# Minibinder variants against a Nonomuraea DUF1579 protein

A proline in a surface loop marks the site on this target, a DUF1579 domain-containing protein from Nonomuraea. A second proline, several tyrosines and a histidine lie nearby. All structures here are computed, and each effect on binding is a judgment drawn from a predicted interface, with nothing measured.

Target sequence: MSNDPALQALARLVGTWKITGGHEGTVTYRWMNDHFLQQDVRLGDTFGIEIIGRERKLMAEPGADITSRYYGDDGSTLGYTYEILGDTLTIWAGERGSPAYYQGTFSADDTTLNGAWVYPGGGGYISNAERVS

Starting minibinder, 92 residues: GLKSFTYEFKDPEGNTWFAVFNPDLEAEEPVYILWIIKVSAKTNFLFLVLPPIKDVTEKDADEIVAILDAGKGDPDKAVYEVYEKFAPEFLQ

Predicted starting complex, target first:
Amino acid sequence: MSNDPALQALARLVGTWKITGGHEGTVTYRWMNDHFLQQDVRLGDTFGIEIIGRERKLMAEPGADITSRYYGDDGSTLGYTYEILGDTLTIWAGERGSPAYYQGTFSADDTTLNGAWVYPGGGGYISNAERVS
Amino acid sequence: GLKSFTYEFKDPEGNTWFAVFNPDLEAEEPVYILWIIKVSAKTNFLFLVLPPIKDVTEKDADEIVAILDAGKGDPDKAVYEVYEKFAPEFLQ
Repeated sequence: MSNDPALQALARLVGTWKITGGHEGTVTYRWMNDHFLQQDVRLGDTFGIEIIGRERKLMAEPGADITSRYYGDDGSTLGYTYEILGDTLTIWAGERGSPAYYQGTFSADDTTLNGAWVYPGGGGYISNAERVS
Repeated sequence: GLKSFTYEFKDPEGNTWFAVFNPDLEAEEPVYILWIIKVSAKTNFLFLVLPPIKDVTEKDADEIVAILDAGKGDPDKAVYEVYEKFAPEFLQ
């Protein structure tokens, strides 16, 4: 494990969570290796895999942000950016600063993560997670 | 200073598109950062977020809205025109 506190903070996600709110199902996070976290997604009729970490271009340093690529069962590919500050998880759709984002708060014992997706134009949905393992 | 605003439209397939113009608070000049976002009509959690376009002046913003509004029947083409004119580096 490298000395990367921001990446290491994502360990709070590791495990399996029951998701409720706008979409319902299960997500599971686990480390693929020392550099990337894998999320397996099963929400409603949607199945996908998301790989989260610091992407590195050829001959370059790892990126400054923690980013991801989601691969959906309908062939979709979507990018996100992750940040944990204190107990708050922010996931921007696309790059940091995107006006489409998730924000949630971990409970003190990391058994719940309650939050919402925020859309441009005032839409969105609640997305809450309860740890099952 | 500049005020944030959003131009929103639906395409013929029912997807919702947003062009979000946010003031660039770090810039010395009054410019926007433009975010173009498509929300799928089929599933409302799938967001396509294009690379943000920086240094968008008020005049640029007016022109971009005009391009998108005139081309909202084929938004992929209209969005390509926006990038071709204002951020061609993303088309490489």

In the starting model, binder Trp35 on strand 3 lies along the target loop from Glu95 to Pro99, and binder Ile37 also meets Pro99. On strand 2, binder Phe18 rests on target Pro120, while binder Val20 spans both prolines. The binder loop carrying Asn44, Phe45 and Leu46 faces target His23, Thr46, Tyr70, Leu78, Tyr119 and Tyr125. Binder Phe47 and Val49, on strand 4, cover the area around target Ala93.

Every substitution is in the binder. Each round is compared with the parent sequence, meaning the best design so far.

## 1. Position 35

For the binder in complex with the target, histidine in place of Trp35 is predicted to be a strongly affinity-reducing change. The tryptophan reaches across target Glu95, Gly97, Ser98 and Pro99, whereas histidine meets only Pro99. Its smaller, more polar ring probably covers too little of the loop, even with a new contact between binder Leu48 and target Leu78. Trp35 stays.

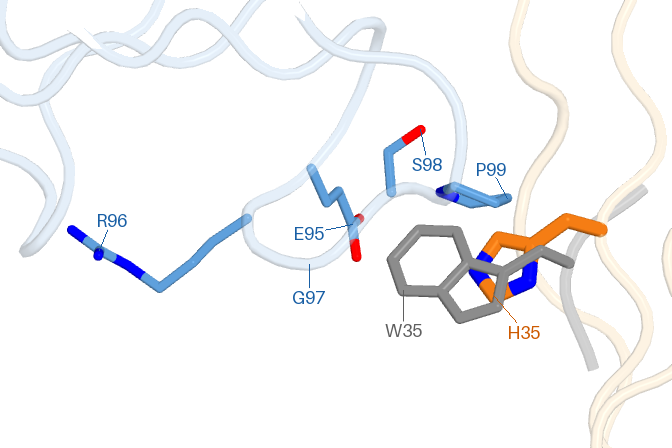
Histidine (orange) in place of binder Trp35 (gray), with target Glu95 through Pro99 in blue. Here and below, any dashes link polar atoms that lie close in one sampled model; the text follows the consensus of the predictions, so the two can differ.

## 2. Positions 35, 37 and 46

With phenylalanine in place of Trp35, phenylalanine in place of Ile37 and lysine in place of Leu46, the binder's modelled hold on the target is far weaker. The binder cannot be placed reliably, so there are no new contacts to interpret. The substitutions alter side chains that sat against target Pro99 and put a charge where leucine met target Tyr70 and Leu78, but their effects cannot be separated. None is kept.

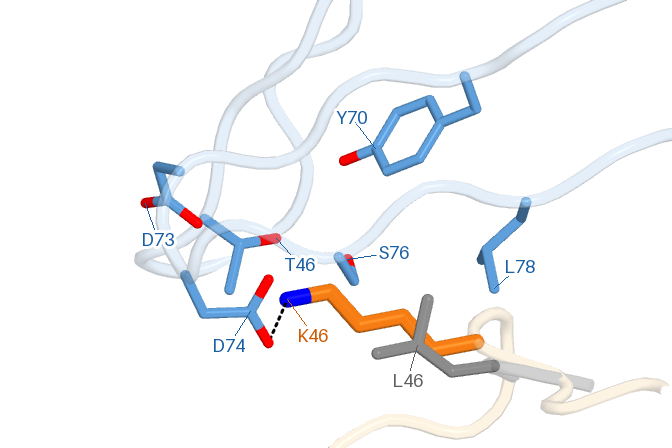
Lysine in place of binder Leu46, with target Tyr70, Asp73, Asp74 and Leu78.

## 3. Position 18

With glutamate in place of Phe18, predicted affinity goes down. Glutamate still lies against target Pro120, while binder Val49 loses target Gly94. An aromatic face is generally a good partner for a proline ring, and a flexible, charged side chain may fill that role less well. The parent sequence stands.

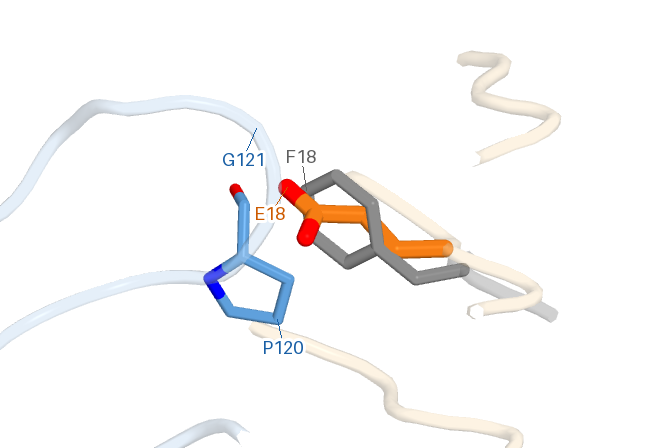
Glutamate in place of binder Phe18, beside target Pro120 and Gly121.

## 4. Position 35

With threonine in place of Trp35, computed affinity for the target falls. The short side chain makes no lasting contact with the loop that tryptophan covered. Elsewhere, binder Asn44 trades its hydrogen bond with target Tyr119 for one to the Gly22 backbone, binder Thr43 bonds to target Thr46, and binder Phe45 leaves target Tyr125. The new bonds apparently do not repay the lost coverage, and threonine is set aside.

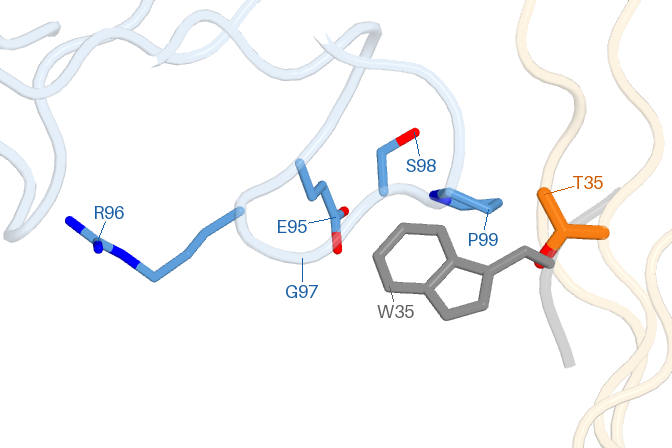
Threonine in place of binder Trp35, with the target loop from Glu95 to Pro99.

## 5. Positions 37, 44 and 48

Tryptophan in place of Ile37, glutamate in place of Asn44 and tyrosine in place of Leu48 together appear highly detrimental to predicted binding. Trp37 keeps target Pro99 and adds Ala100 and Pro120. Glu44 retains the backbone hydrogen bond to target Tyr119, and Tyr48 on strand 4 only grazes target Leu78, as leucine did.

However, binder Leu46, Phe47 and Val49 lose target Leu78, Ala93 and Gly94, respectively. Added bulk may displace that stretch, though no single substitution can be blamed. The parent sequence is unchanged.

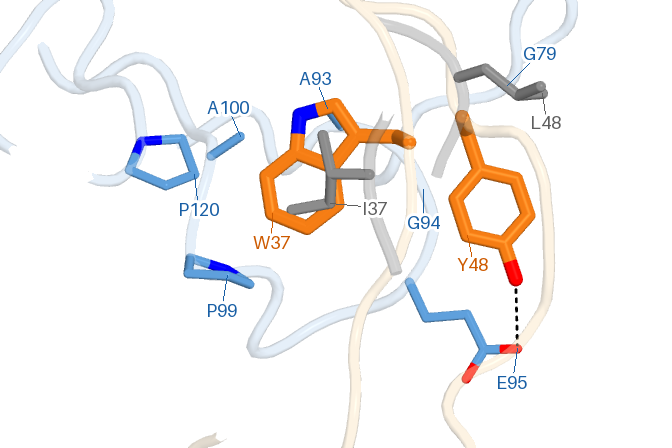
Tryptophan in place of binder Ile37 and tyrosine in place of binder Leu48, with target Ala93, Pro99, Ala100 and Pro120.

## 6. Positions 35, 46 and 49

Histidine in place of Trp35, isoleucine in place of Leu46 and phenylalanine in place of Val49 amount to a strongly affinity-reducing change in the modelled complex. His35 again reaches only target Pro99. Residue 46 moves from target Tyr70 and Leu78 to Ala100, Trp117 and Tyr119, and Phe49 fails to keep valine's contact with target Ala93 and Gly94. Histidine alone is already very costly in round 1, so the part played by the other substitutions is unclear. All are dropped.

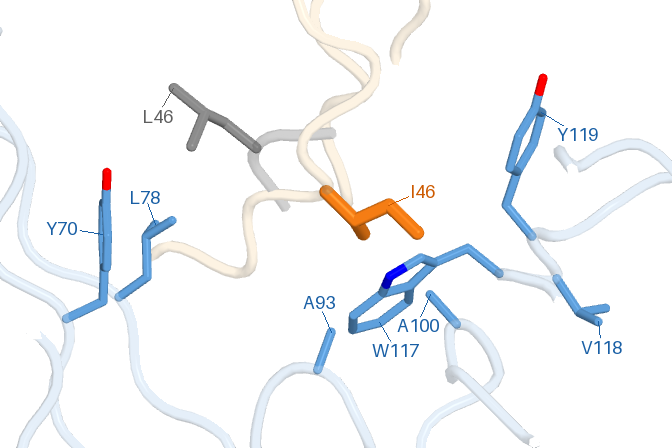
Isoleucine in place of binder Leu46, with target Tyr70, Leu78, Ala100, Trp117 and Tyr119.

## 7. Positions 18, 20 and 45

With glutamine in place of Phe18, tryptophan in place of Val20 and serine in place of Phe45, the binder's predicted hold is much weaker. Gln18 stays against target Pro120 and hydrogen-bonds to its backbone, and Trp20 meets the same prolines as valine. Ser45 bonds to target His23 but gives up the ring's packing against His23, Thr46 and Tyr125. Lost nonpolar contact may outweigh the new hydrogen bonds, although the causes are entangled. Nothing carries forward.

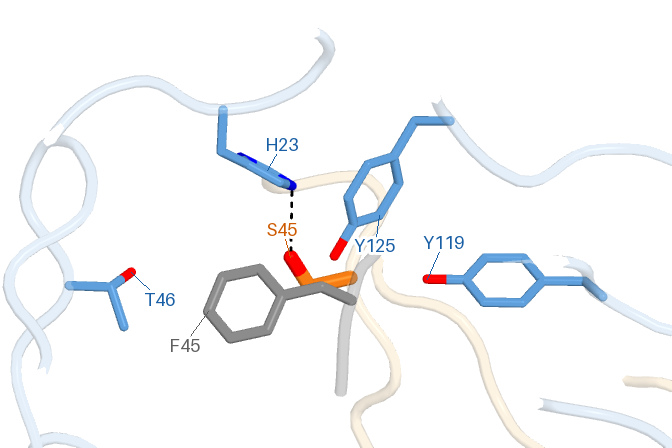
Serine in place of binder Phe45, with target His23, Thr46, Tyr119 and Tyr125.

## 8. Position 35

Predicted affinity for the variant with phenylalanine in place of Trp35 drops sharply. Phenylalanine keeps target Ser98 and Pro99 but no longer reaches Glu95 or Gly97, and the other contacts are unchanged. This suggests that aromatic character is not enough, and that the breadth of tryptophan's fused rings matters. Trp35 remains.

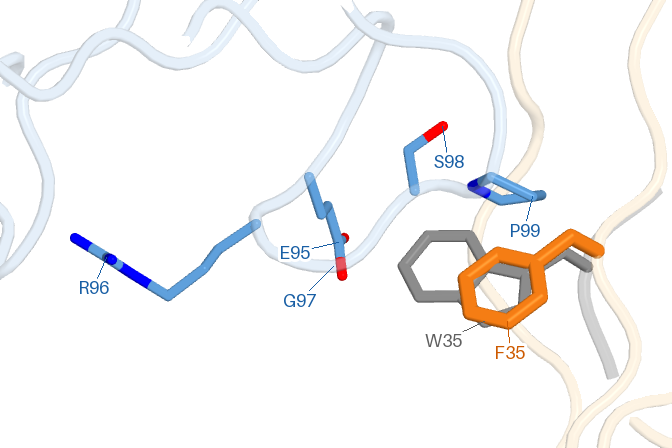
Phenylalanine in place of binder Trp35, alongside target Glu95, Gly97, Ser98 and Pro99.

## 9. Position 37

With histidine in place of Ile37, expected affinity holds about steady. Histidine preserves the contact with target Pro99, adds Ala100 and hydrogen-bonds to Ser98. The binder loop gains backbone bonds to target His23 and Tyr119, but binder Leu46 leaves target Leu78, and binder Phe47 leaves target Ala93 and Ala100. Gains and losses plausibly cancel, and the parent sequence keeps isoleucine.

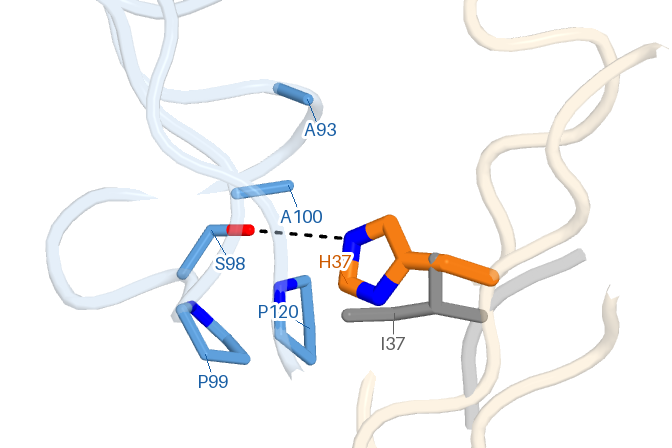
Histidine in place of binder Ile37, with target Ser98, Pro99 and Ala100.

## 10. Position 18

Aspartate in place of Phe18 appears largely inconsequential for predicted binding. The short side chain only brushes target Pro120, and binder Val49 again loses target Gly94. The contacts do not explain why aspartate is tolerated when glutamate is not. Phe18 is retained.

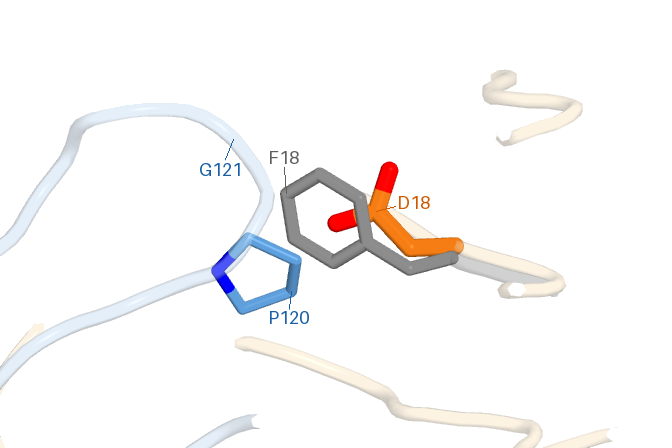
Aspartate in place of binder Phe18, with target Pro120 and Gly121.

## 11. Position 44

For the bound complex, methionine in place of Asn44 is computed to be roughly affinity-neutral. Asparagine's contact with target His23 and its backbone bond to Tyr119 give way to light touches on Tyr119 and Tyr125. Binder Leu48 settles against target Leu78, which may compensate. The parent sequence keeps Asn44.

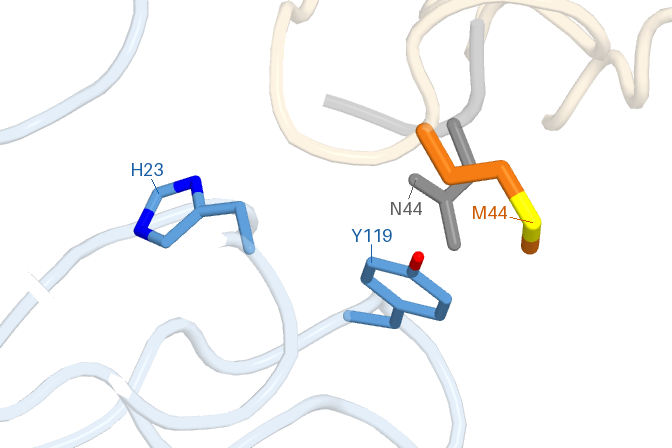
Methionine in place of binder Asn44, with target His23 and Tyr119.

## 12. Positions 35, 37 and 46

With glutamine in place of Trp35, tryptophan in place of Ile37 and serine in place of Leu46, the binder's hold is predicted to be far weaker. No trustworthy bound arrangement emerges. Removing nonpolar surface opposite both target Pro99 and target Leu78 is a plausible cause, but there are no contacts to check it against. The set is discarded.

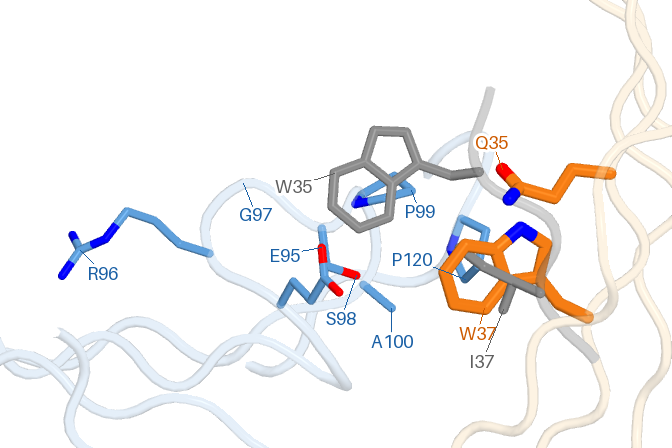
Tryptophan in place of binder Ile37 and glutamine in place of binder Trp35, with target Glu95 through Ala100 and Pro120.

## 13. Position 35

With tyrosine in place of Trp35, predicted affinity goes down. Of the target loop that tryptophan spans, tyrosine holds only Pro99, again consistent with too little coverage. Why it fares less badly than phenylalanine is not evident from the contacts. Tryptophan stays.

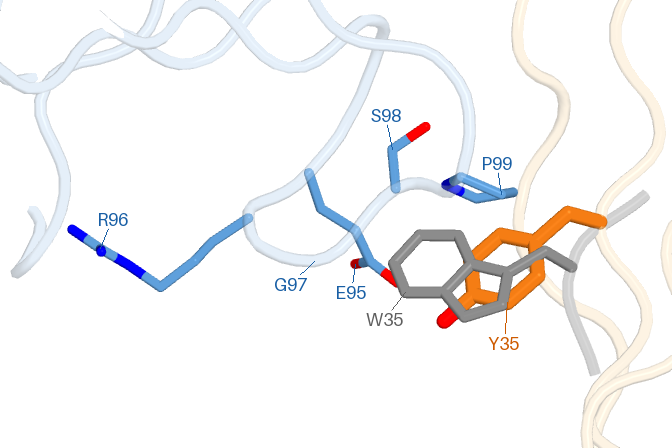
Tyrosine in place of binder Trp35, beside target Glu95 through Pro99.

## 14. Position 35

With glutamine in place of Trp35, modelled affinity for the target falls steeply. Glutamine merely skims target Pro99, and the binder loop rearranges its contacts as in round 4. An amide can donate a hydrogen bond, as tryptophan can, but lacks the broad face that this target loop seems to favor. The parent sequence stands.

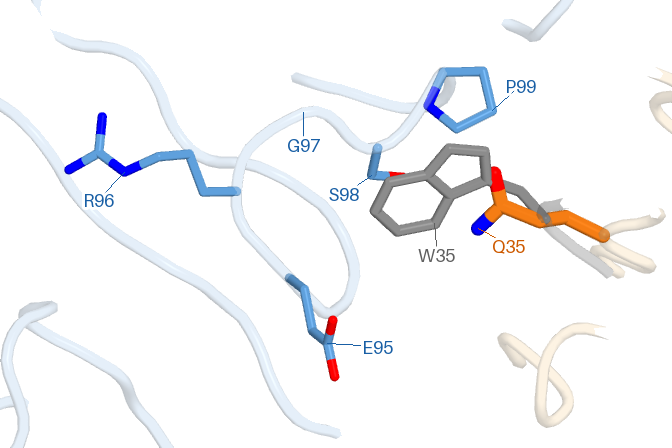
Glutamine in place of binder Trp35, with target Glu95, Arg96, Gly97, Ser98 and Pro99.

## 15. Positions 18, 45 and 46

Methionine in place of Phe18, leucine in place of Phe45 and valine in place of Leu46 together appear beneficial to predicted binding. Met18 stays on target Pro120. Leu45 keeps target His23 and Tyr125 while releasing Thr46. Val46 shifts from target Tyr70 and Leu78 to Ala93 and Tyr119, and forms a backbone hydrogen bond with Tyr119. Binder Thr43 gains a backbone bond to target His23, while binder Phe47 leaves target Ala93, Ala100 and Tyr119.

Smaller nonpolar side chains may let the loop backbone settle against the target while preserving its packing. The same backbone bonds appear in rounds 7 and 9 without benefit, so they are not sufficient alone. This variant becomes the parent sequence, with all three substitutions.

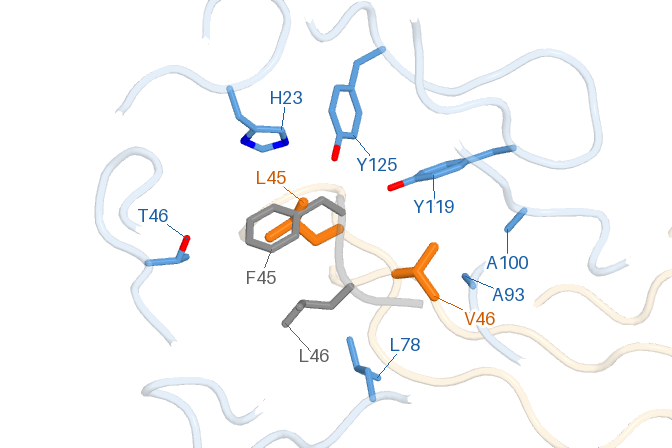
Leucine in place of binder Phe45 and valine in place of binder Leu46, with target His23, Ala93, Tyr119 and Tyr125.

## 16. Positions 39, 44 and 48

Tryptophan in place of Val39, phenylalanine in place of Asn44 and valine in place of Leu48 make an affinity-reducing change in the predicted complex. Trp39, on strand 3, extends valine's contact with target Tyr119 to Pro120, and residue 48 still only grazes target Leu78. Phe44 leans on target His23, but binder residues 43, 44 and 46 all lose their backbone bonds to target His23 or Tyr119. That loss probably outweighs the added ring contacts, whichever substitution causes it. None is adopted.

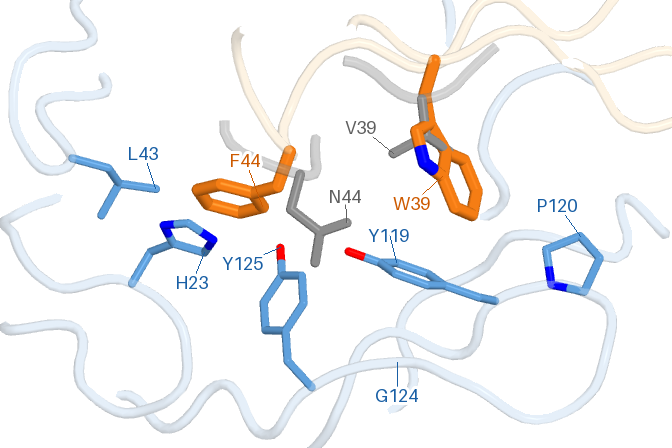
Phenylalanine in place of binder Asn44 and tryptophan in place of binder Val39, with target His23, Tyr119, Pro120 and Tyr125.

## 17. Position 18

With phenylalanine in place of Met18, the binder's computed hold on the target is stronger. Both side chains contact target Pro120, but a flat, rigid ring may fit the proline more closely. Phe18 returns to the parent sequence, which now differs from the start only by Leu45 and Val46. The gain in round 15 can therefore be assigned to that pair, though not to either member alone.

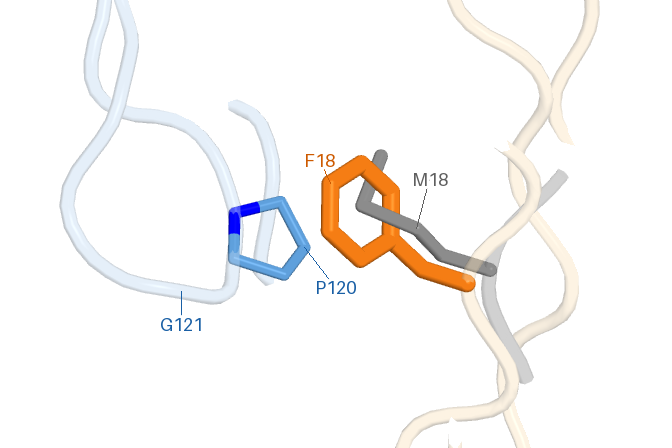
Phenylalanine in place of binder Met18, beside target Pro120 and Gly121.

## 18. Position 18

Predicted affinity for the variant with leucine in place of Phe18 goes down. Leucine still rests on target Pro120, while binder Val46 loses target Ala93. As with methionine, nonpolar character alone does not seem to reproduce the ring's fit. Phe18 stays.

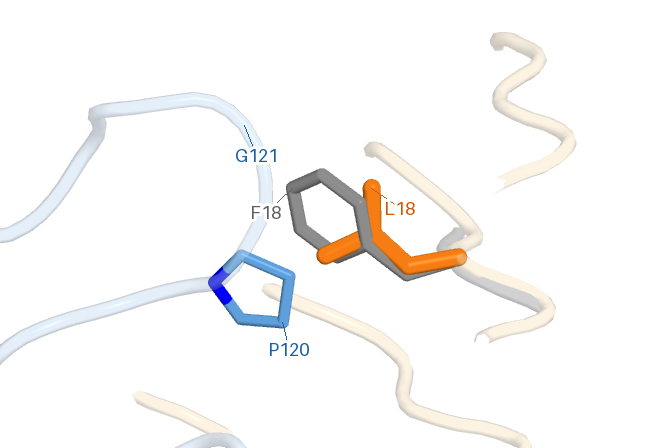
Leucine in place of binder Phe18, with target Pro120 and Gly121.

## 19. Position 47

With valine in place of Phe47, predicted affinity for the target goes up. In the parent sequence, this ring has only glancing contact with target Asp74, Ser76 and Leu78, and valine just brushes Leu78. Binder Asn44 gains a hydrogen bond to the backbone of target Gly124, while binder Val46 loses target Ala93. Valine suits a strand, and removing an underused ring may help the adjoining loop settle. Val47 is carried forward.

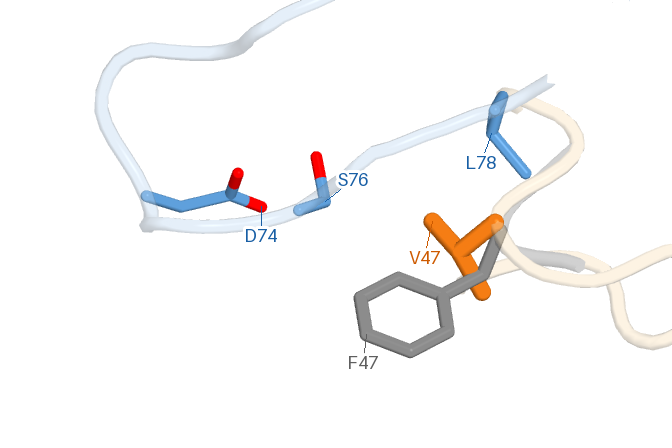
Valine in place of binder Phe47, with target Asp74, Ser76 and Leu78.

## The resulting design

The best design overall comes from round 19, with leucine in place of Phe45, valine in place of Leu46 and valine in place of Phe47. Its predicted binding is far better than that of the start, and its interface is modelled with confidence.

Final sequence: GLKSFTYEFKDPEGNTWFAVFNPDLEAEEPVYILWIIKVSAKTNLVVLVLPPIKDVTEKDADEIVAILDAGKGDPDKAVYEVYEKFAPEFLQ

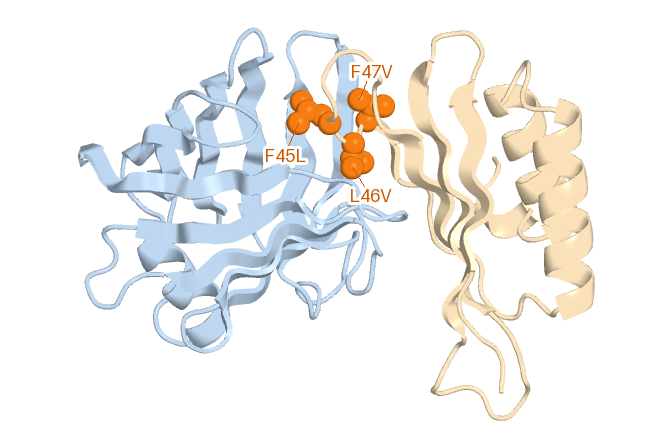
The whole final complex, with the target in pale blue, the binder in pale orange and the substituted side chains Leu45, Val46 and Val47 as orange spheres.

## What this target wants from a binder

The predictions most clearly favor tryptophan at binder position 35, spread along the target loop from Glu95 to Pro99. Every replacement tried there fares worse, including the other aromatics. Around it, binder Val20 and Ile37 supply compact nonpolar contact with target Pro99, and histidine is tolerated at 37. Binder Val49 and Pro52 continue the interface over target Ala93 to Glu95. Opposite target Pro120, phenylalanine at binder position 18 is preferred to methionine, leucine or glutamate, although aspartate does about as well in the starting background.

Near target His23, Tyr119 and Tyr125, the predictions favor modest nonpolar side chains: Leu45 and Val46 as a pair, with Val47 helping in that background. These accompany backbone hydrogen bonds from binder Thr43, Asn44 and Val46, while binder Val39 rests on target Tyr119.

The models argue against shrinking position 35, against combinations that put serine at 45 or serine or lysine at 46, and against sets of bulky substitutions that gain local contact at the cost of the binder loop's packing or backbone bonds.